Scientist: Which surface does this nanobody cover on the archaeal cation transport regulator ChaB?

The target is MPWNSTEDLPEDIRTNLPSKAQEIFLNAFNSAWTGPCKDKASERDPCAFQRAWDAVKNLYRQEGDNWVSKDSITACPVSYS

The starting nanobody is QVQLVESGGGLVQAGGSLRLSCAASRRSVSDYDMAWFRQAPGKEREFVAKIKKRSDTTTYGDSVKGRFTISRDKGKNTVYLQMDSLKPEDTAVYYCAASSLNLTSNYLYLFDYWGQGTQVTVSS

Here is the predicted structure of the unmutated complex.
Amino acid sequence: MPWNSTEDLPEDIRTNLPSKAQEIFLNAFNSAWTGPCKDKASERDPCAFQRAWDAVKNLYRQEGDNWVSKDSITACPVSYS
Amino acid sequence: QVQLVESGGGLVQAGGSLRLSCAASRRSVSDYDMAWFRQAPGKEREFVAKIKKRSDTTTYGDSVKGRFTISRDKGKNTVYLQMDSLKPEDTAVYYCAASSLNLTSNYLYLFDYWGQGTQVTVSS
Repeated sequence: MPWNSTEDLPEDIRTNLPSKAQEIFLNAFNSAWTGPCKDKASERDPCAFQRAWDAVKNLYRQEGDNWVSKDSITACPVSYS
Repeated sequence: QVQLVESGGGLVQAGGSLRLSCAASRRSVSDYDMAWFRQAPGKEREFVAKIKKRSDTTTYGDSVKGRFTISRDKGKNTVYLQMDSLKPEDTAVYYCAASSLNLTSNYLYLFDYWGQGTQVTVSS
């Protein structure tokens, strides 16, 4: 079911993702849940969650325990390891 | 991105045992909270077991506690689910899942990588 703001997201998401990634997650979930996932019955929530994660992963990547913007990584000439 | 492939499912009689394997590739199982979920026909996916990255702390769903054991083999990059004292109610597709997050709970929406599932059927 849709959330109204990032403050309504589950605590594990709120404590693990940067604020901007949380906005991306929220917006993608709500859009998918009310659009392409709306007729999926018991699969509606899993469908919307997958699309939310896909949206976050398009712009962020895991680095250790943290999620970092791909733009900051690609803008830096220093190799990451 | 981590890729997960489950194996070890099959048909087993009630009271029997099975061990499921979740082989990971492209990334180490040590970097993720790893879990098993299951889904019976017409039902939602249900949490079965989780093993935390780094601490290896394990958590189990109430219906499987005492019968199922999750473990991690870093050398084989594989997570296992040992299922003992199987009941017909354990019949389901079992999914391996991984989370990039550092989790305090077990909700399915927290897991961002999933395998294709392996069928376990427990007959009377």

Colleague: A largely helical surface with adjoining strands and loops, mixing nonpolar, polar and charged side chains. Every structure and outcome here is computed, not measured. Numbering runs sequentially along each chain, without an antibody scheme.

Scientist: The first step is Y113T in CDR3. The starting design has no reliable pose, so the tyrosine's contacts are unknown. Is this version a better binder?

Colleague: Yes, it's predicted to be better. Thr113 hydrogen-bonds to target Lys57, which may help anchor the loop. This becomes the incumbent, the best design so far, on which mutations are built.

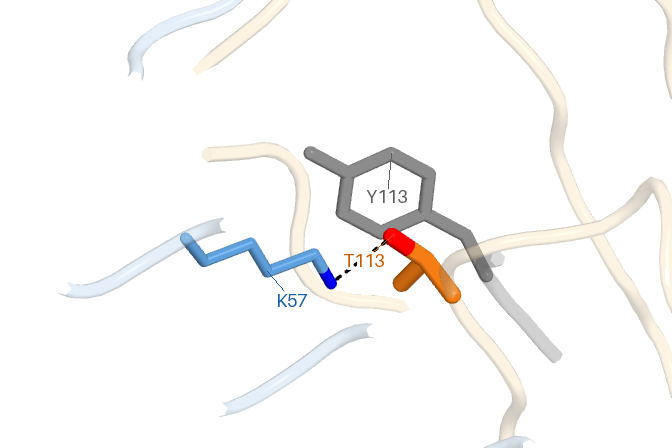
Y113T beside target Lys57, with the old side chain gray, the new one orange and target residues blue. Here and below, any dashes link polar atoms that lie close in one sampled model; some don't hold up in repeat predictions, and the text doesn't count them.

Scientist: Next is K53Y+N102Y+T104H+D112W. In CDR2, Lys53 salt-bridges target Asp65. In CDR3, Asn102 grazes target Asn16, Thr104 hydrogen-bonds to target Asp12, and Asp112 engages target Trp53, Lys57, Gln62 and Trp67. True or false: this variant binds less tightly.

Colleague: True, far less tightly in the prediction, with no dependable pose. Losing the salt bridges to target Asp65 and Lys57 may contribute, but no mutation is isolated.

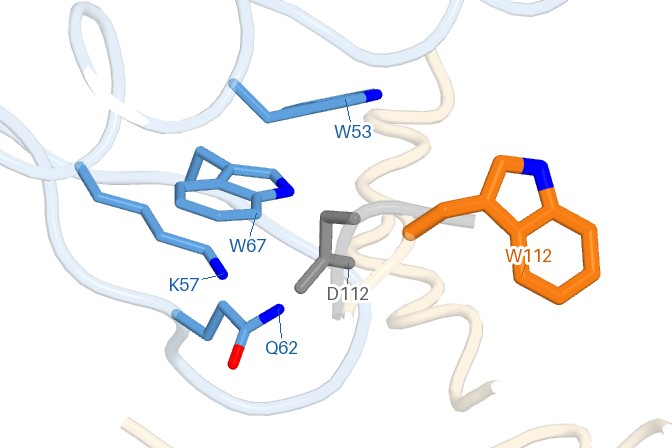
D112W laid onto the earlier design's pose, near target Trp53, Lys57, Gln62 and Trp67.

Scientist: Take T57S+N102P+L108Q+T113Y. The binder's Thr57, in CDR2, has no stable contact, while Asn102, Leu108 and Thr113 meet target Asn16, Phe49 and Lys57 respectively. True or false: this costs binding.

Colleague: True, predicted binding drops and the pose is uncertain. Undoing the helpful threonine and making a packing leucine polar are both plausible causes.

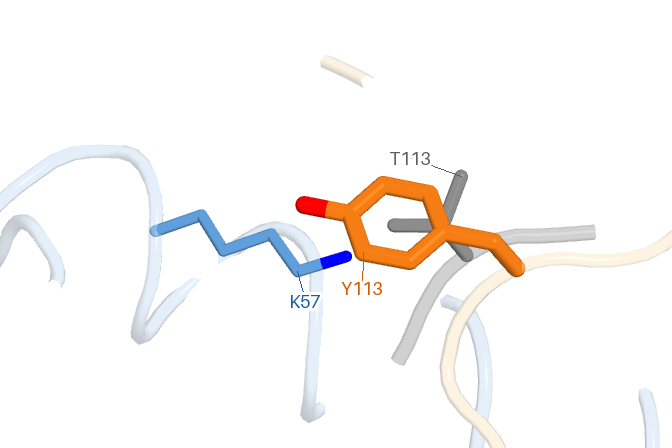
T113Y beside target Lys57.

Scientist: Y109R replaces a CDR3 tyrosine that rests against target Pro10, Ile13 and Phe49, its backbone hydrogen-bonded to target Trp53. Is that a better binder?

Colleague: No, it's predicted to be far poorer, without a reliable pose. That nonpolar patch probably accommodates a charge badly.

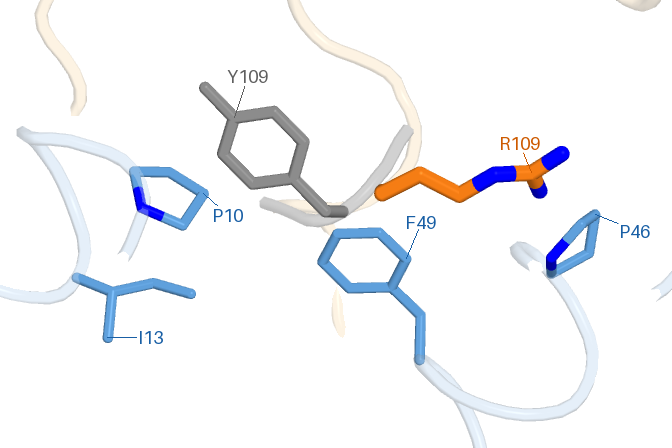
Y109R among target Pro10, Ile13, Pro46 and Phe49.

Scientist: L110F changes the neighboring leucine, which lies against target Asp12. True or false: it binds less tightly.

Colleague: True, modelled binding is weaker and no clear pose emerges. A rigid aromatic ring may be too bulky here.

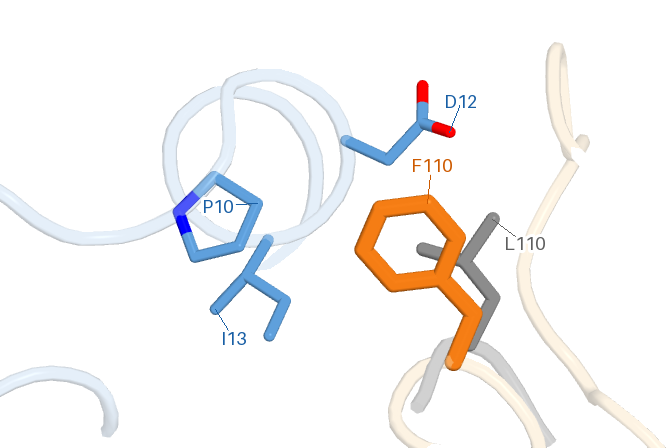
L110F near target Pro10, Asp12 and Ile13.

Scientist: Y109P removes the tyrosine ring from target Pro10, Ile13 and Phe49. True or false: that costs binding.

Colleague: False; predicted binding is retained, and the incumbent stays. Proline loses target Ile13 but keeps Pro10, Phe49 and the backbone bond to Trp53. Elsewhere, new packing by the binder's Leu103, Tyr107 and Leu110 may offset the hydrogen bonds that Ser100 and Asp112 lose to target Gln62.

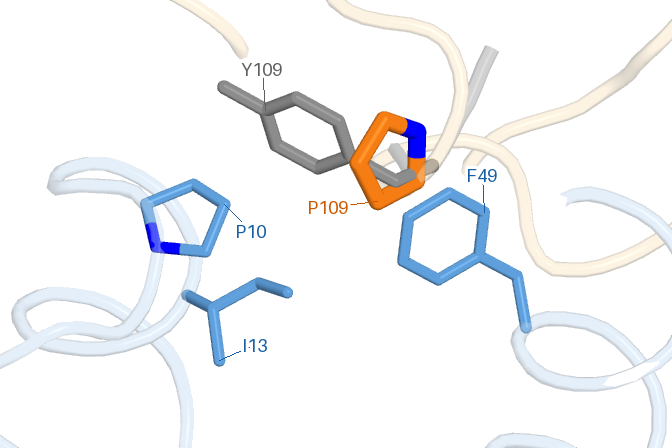
Y109P beside target Pro10, Ile13 and Phe49.

Scientist: D56G replaces a CDR2 aspartate with no lasting target contact. Is this version better?

Colleague: No, they're predicted to be on par, so it isn't kept. Glycine makes no lasting contact either, which probably explains the tie.

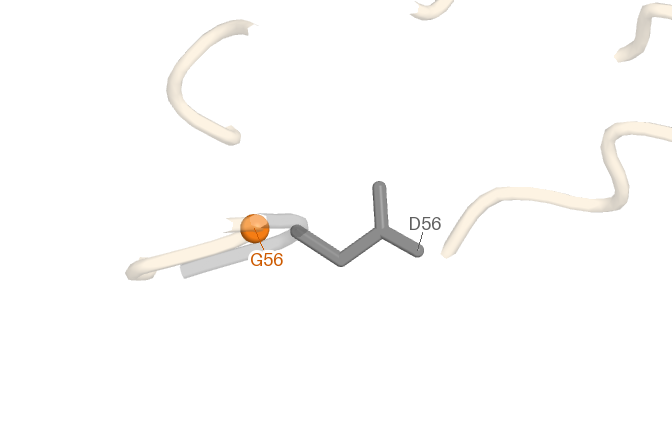
D56G, with no target residue close enough to draw.

Scientist: Now N102P alone, where the asparagine just brushes target Asn16. True or false: it binds less tightly.

Colleague: False; computed binding is roughly equal, and the incumbent stands. Proline settles against target Asn16 while the binder's Tyr109 loses target Ile13, perhaps an even trade.

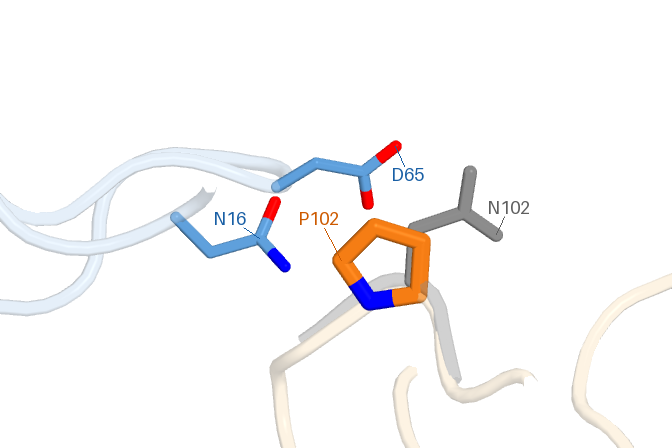
N102P near target Asn16 and Asp65.

Scientist: Consider S105G+L108F+Y109L+L110W. Ser105 hydrogen-bonds to target Asp12, Leu110 leans on that aspartate, and Leu108 and Tyr109 cover the patch around target Phe49. True or false: this costs binding.

Colleague: True, the predicted loss is large, leaving no trustworthy pose. Reshaping so much of CDR3 probably spoils its fit, though the blame can't be divided.

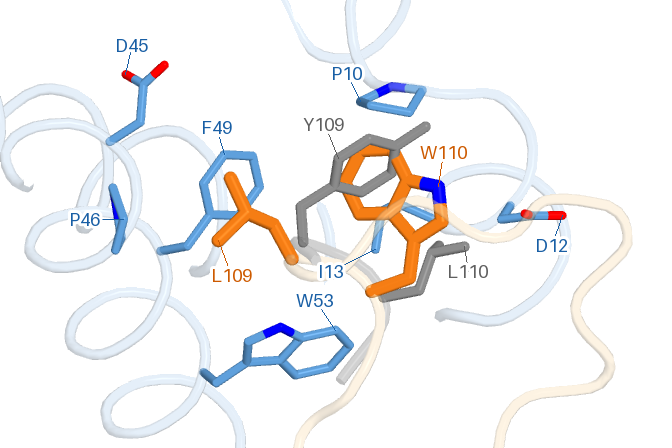
Y109L+L110W near target Pro10, Asp12, Ile13, Phe49 and Trp53.

Scientist: In T57S+S100G+N102P+T113Y, Ser100 of CDR3 starts out hydrogen-bonded to target Gln62 and Trp67, and Thr113 to target Lys57. Asn102 skims target Asn16, and Thr57 has no steady partner. Is the variant better?

Colleague: No, it's predicted to be poorer, and its placement is unclear. N102P alone is neutral, so suspicion falls on removing the hydrogen-bonding side chains at 100 and 113.

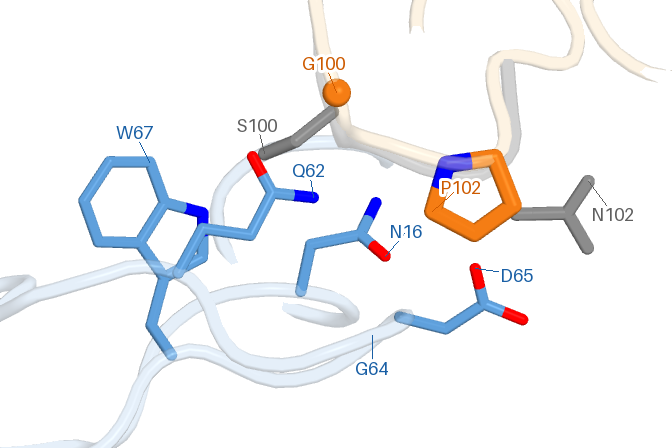
S100G+N102P near target Asn16, Gln62, Asp65 and Trp67.

Scientist: The next step is Y32F+N102L+L110M+D112S. Tyr32 in CDR1 hydrogen-bonds to target Gln62, Asn102 and Leu110 touch target Asn16 and Asp12 respectively, and Asp112 salt-bridges target Lys57. True or false: it binds less tightly.

Colleague: True, by prediction, and the pose is unresolved. Losing the well-connected Asp112 could matter, but the other mutations might too.

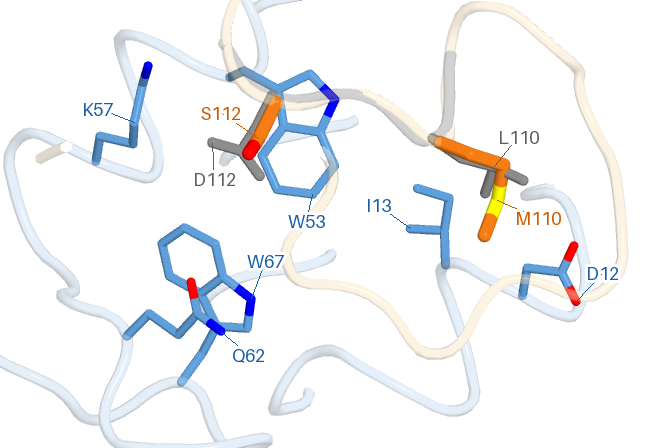
D112S+L110M near target Asp12, Trp53, Lys57, Gln62 and Trp67.

Scientist: S100R replaces the serine bonded to target Gln62 and Trp67. True or false: it costs binding.

Colleague: True, expected binding falls, with no convincing pose. Arginine is probably too long to reproduce the small hydroxyl's bonds.

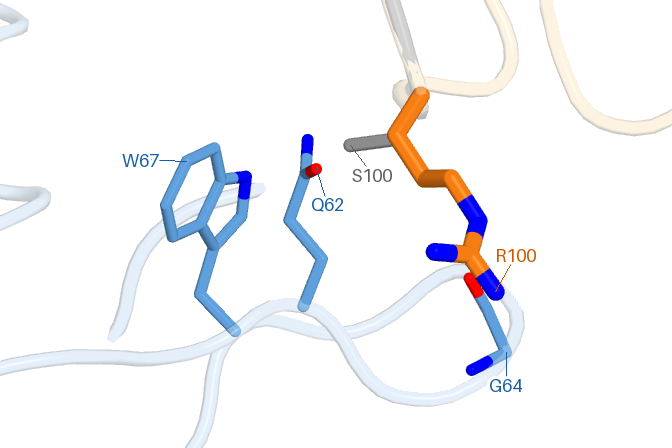
S100R beside target Gln62, Gly64 and Trp67.

Scientist: K53R+S100K+S105A+Y109R alters the binder's partners for target Asp65, Gln62, Asp12 and the Phe49 patch, in that order. Is it better?

Colleague: No, it's modelled as poorer and can't be placed reliably. Y109R is harmful alone, making it a likely contributor.

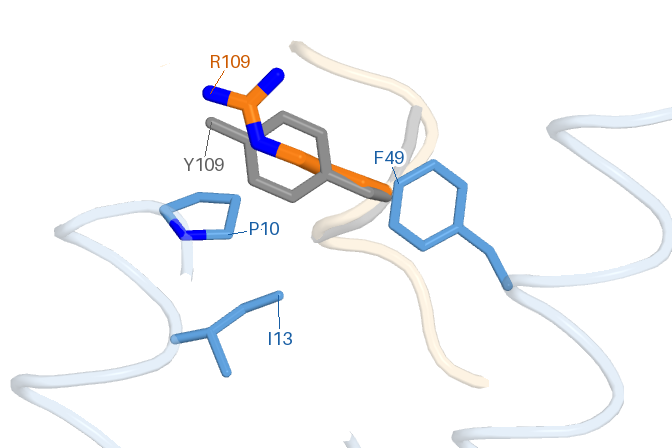
Y109R beside target Pro10, Ile13 and Phe49.

Scientist: Y32F alone takes the hydroxyl from the tyrosine bonded to target Gln62. True or false: it binds less tightly.

Colleague: False; predicted binding is about equal, and tyrosine stays. Phenylalanine only grazes target Gln62, suggesting that this hydrogen bond adds little.

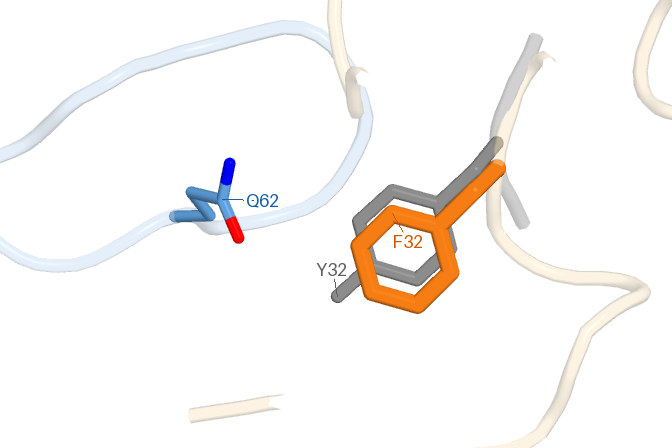
Y32F beside target Gln62.

Scientist: L101W enlarges a CDR3 leucine resting on target Asn16 and Trp53. True or false: that costs binding.

Colleague: False; it gains predicted binding and becomes the incumbent. Trp101 keeps those partners, reaches target Ile13, Leu17, Asp65 and Trp67, and hydrogen-bonds to that aspartate's backbone. The broad indole apparently fills space that leucine leaves empty.

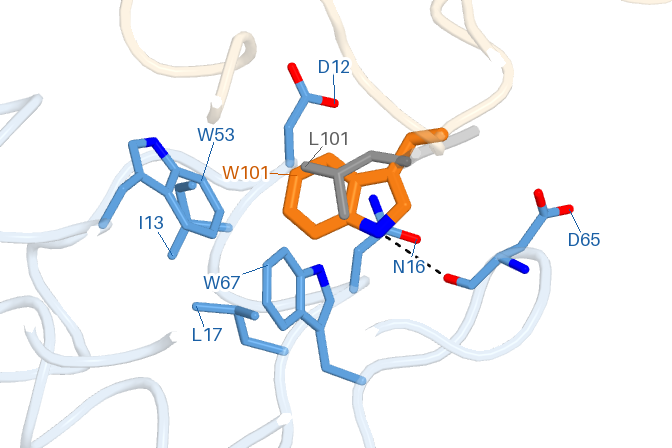
L101W among target Ile13, Asn16, Leu17, Trp53, Asp65 and Trp67.

Scientist: L110K puts a positive charge where leucine meets target Asp12. Is this version better?

Colleague: No, it's predicted to be much poorer, with no settled pose. A salt bridge sounds plausible, but the position seems to need compact nonpolar packing.

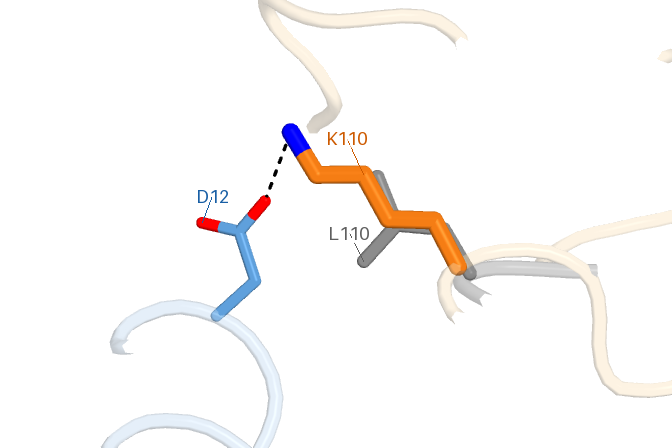
L110K beside target Asp12.

Scientist: Now V29I+D33S+D56G+L110I. Val29 and Asp33 in CDR1 and Asp56 in CDR2 lack stable contacts, while Leu110 sits against target Asp12. True or false: it binds less tightly.

Colleague: False; it's predicted to bind far more tightly and becomes the incumbent. Ile110 still meets target Asp12, and the other new residues have no steady partners. The binder's Tyr32 gains a hydrogen bond to target Gln62 and Leu103 gains packing against target Asp12, while Trp101 stops packing against target Asp65. These shifts don't readily explain so large a gain, and no single mutation can take credit.

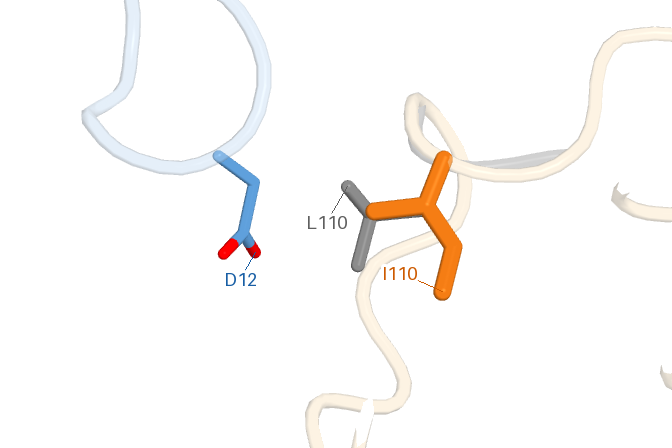
L110I beside target Asp12.

Scientist: Y109W enlarges the ring lying on target Pro10, Ile13 and Phe49. True or false: it costs binding.

Colleague: True, the computed loss is large. Yet tryptophan keeps those partners and the backbone bond to target Trp53, so the contacts don't explain it.

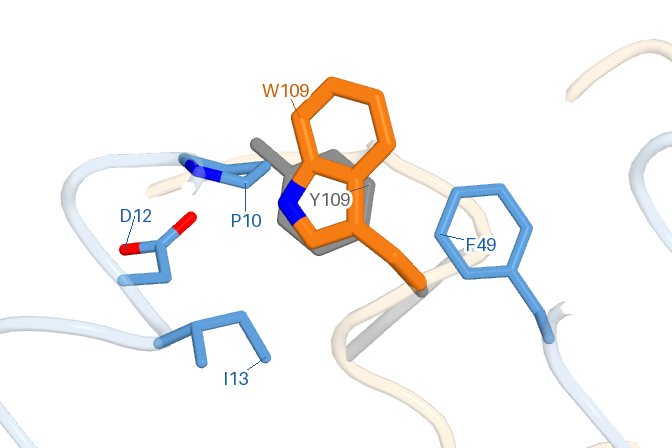
Y109W near target Pro10, Asp12, Ile13 and Phe49.

Scientist: Y109N swaps the tyrosine on that same patch for a small amide. Is it better?

Colleague: No, it's predicted to be far poorer, and the pose is in doubt. Short, polar asparagine probably covers the nonpolar surface badly.

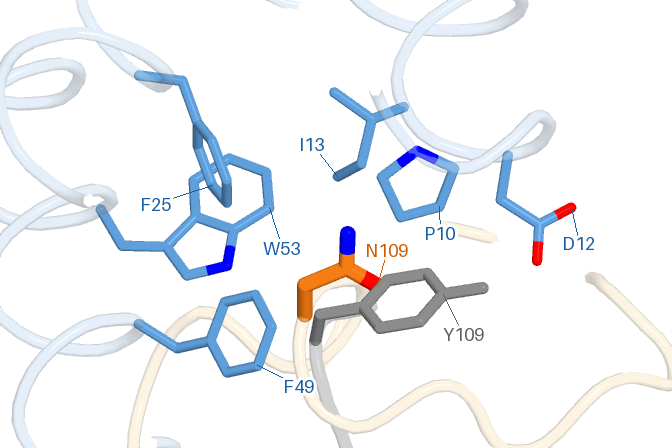
Y109N laid onto the earlier design's pose, near target Pro10, Ile13, Phe49 and Trp53.

Scientist: Which design is best overall?

Colleague: The one carrying V29I+D33S+D56G+L101W+L110I+Y113T. It has a confidently modelled interface and is predicted to bind far better than the start.

Its sequence is QVQLVESGGGLVQAGGSLRLSCAASRRSISDYSMAWFRQAPGKEREFVAKIKKRSGTTTYGDSVKGRFTISRDKGKNTVYLQMDSLKPEDTAVYYCAASSWNLTSNYLYIFDTWGQGTQVTVSS

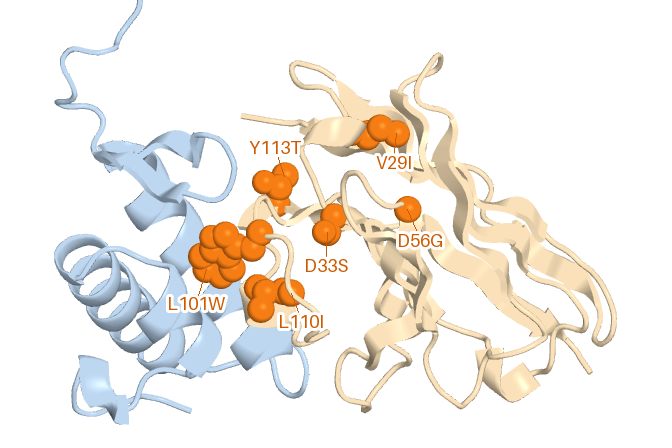
The final complex, with the target pale blue, the binder pale orange and side chains that differ from the start as orange spheres.

Scientist: So what does this target want from a binder?

Colleague: The predictions favor an interface carried by CDR3: a broad tryptophan at 101 against target Trp53 and Trp67, threonine at 113 bonding to target Lys57, and a branched aliphatic residue at 110. At 109 they favor tyrosine, or equally proline in the design where it appears, against target Pro10 and Phe49.

They also support a small serine at 100 beside target Gln62. The salt bridges from the binder's Asp112 and Lys53 look worth keeping, though neither is tested alone. Framework contacts around target Ser42 and Pro46 go untested.

The predictions argue against arginine at 100, against arginine, asparagine or tryptophan at 109, and against phenylalanine or lysine at 110, even with a target aspartate next door.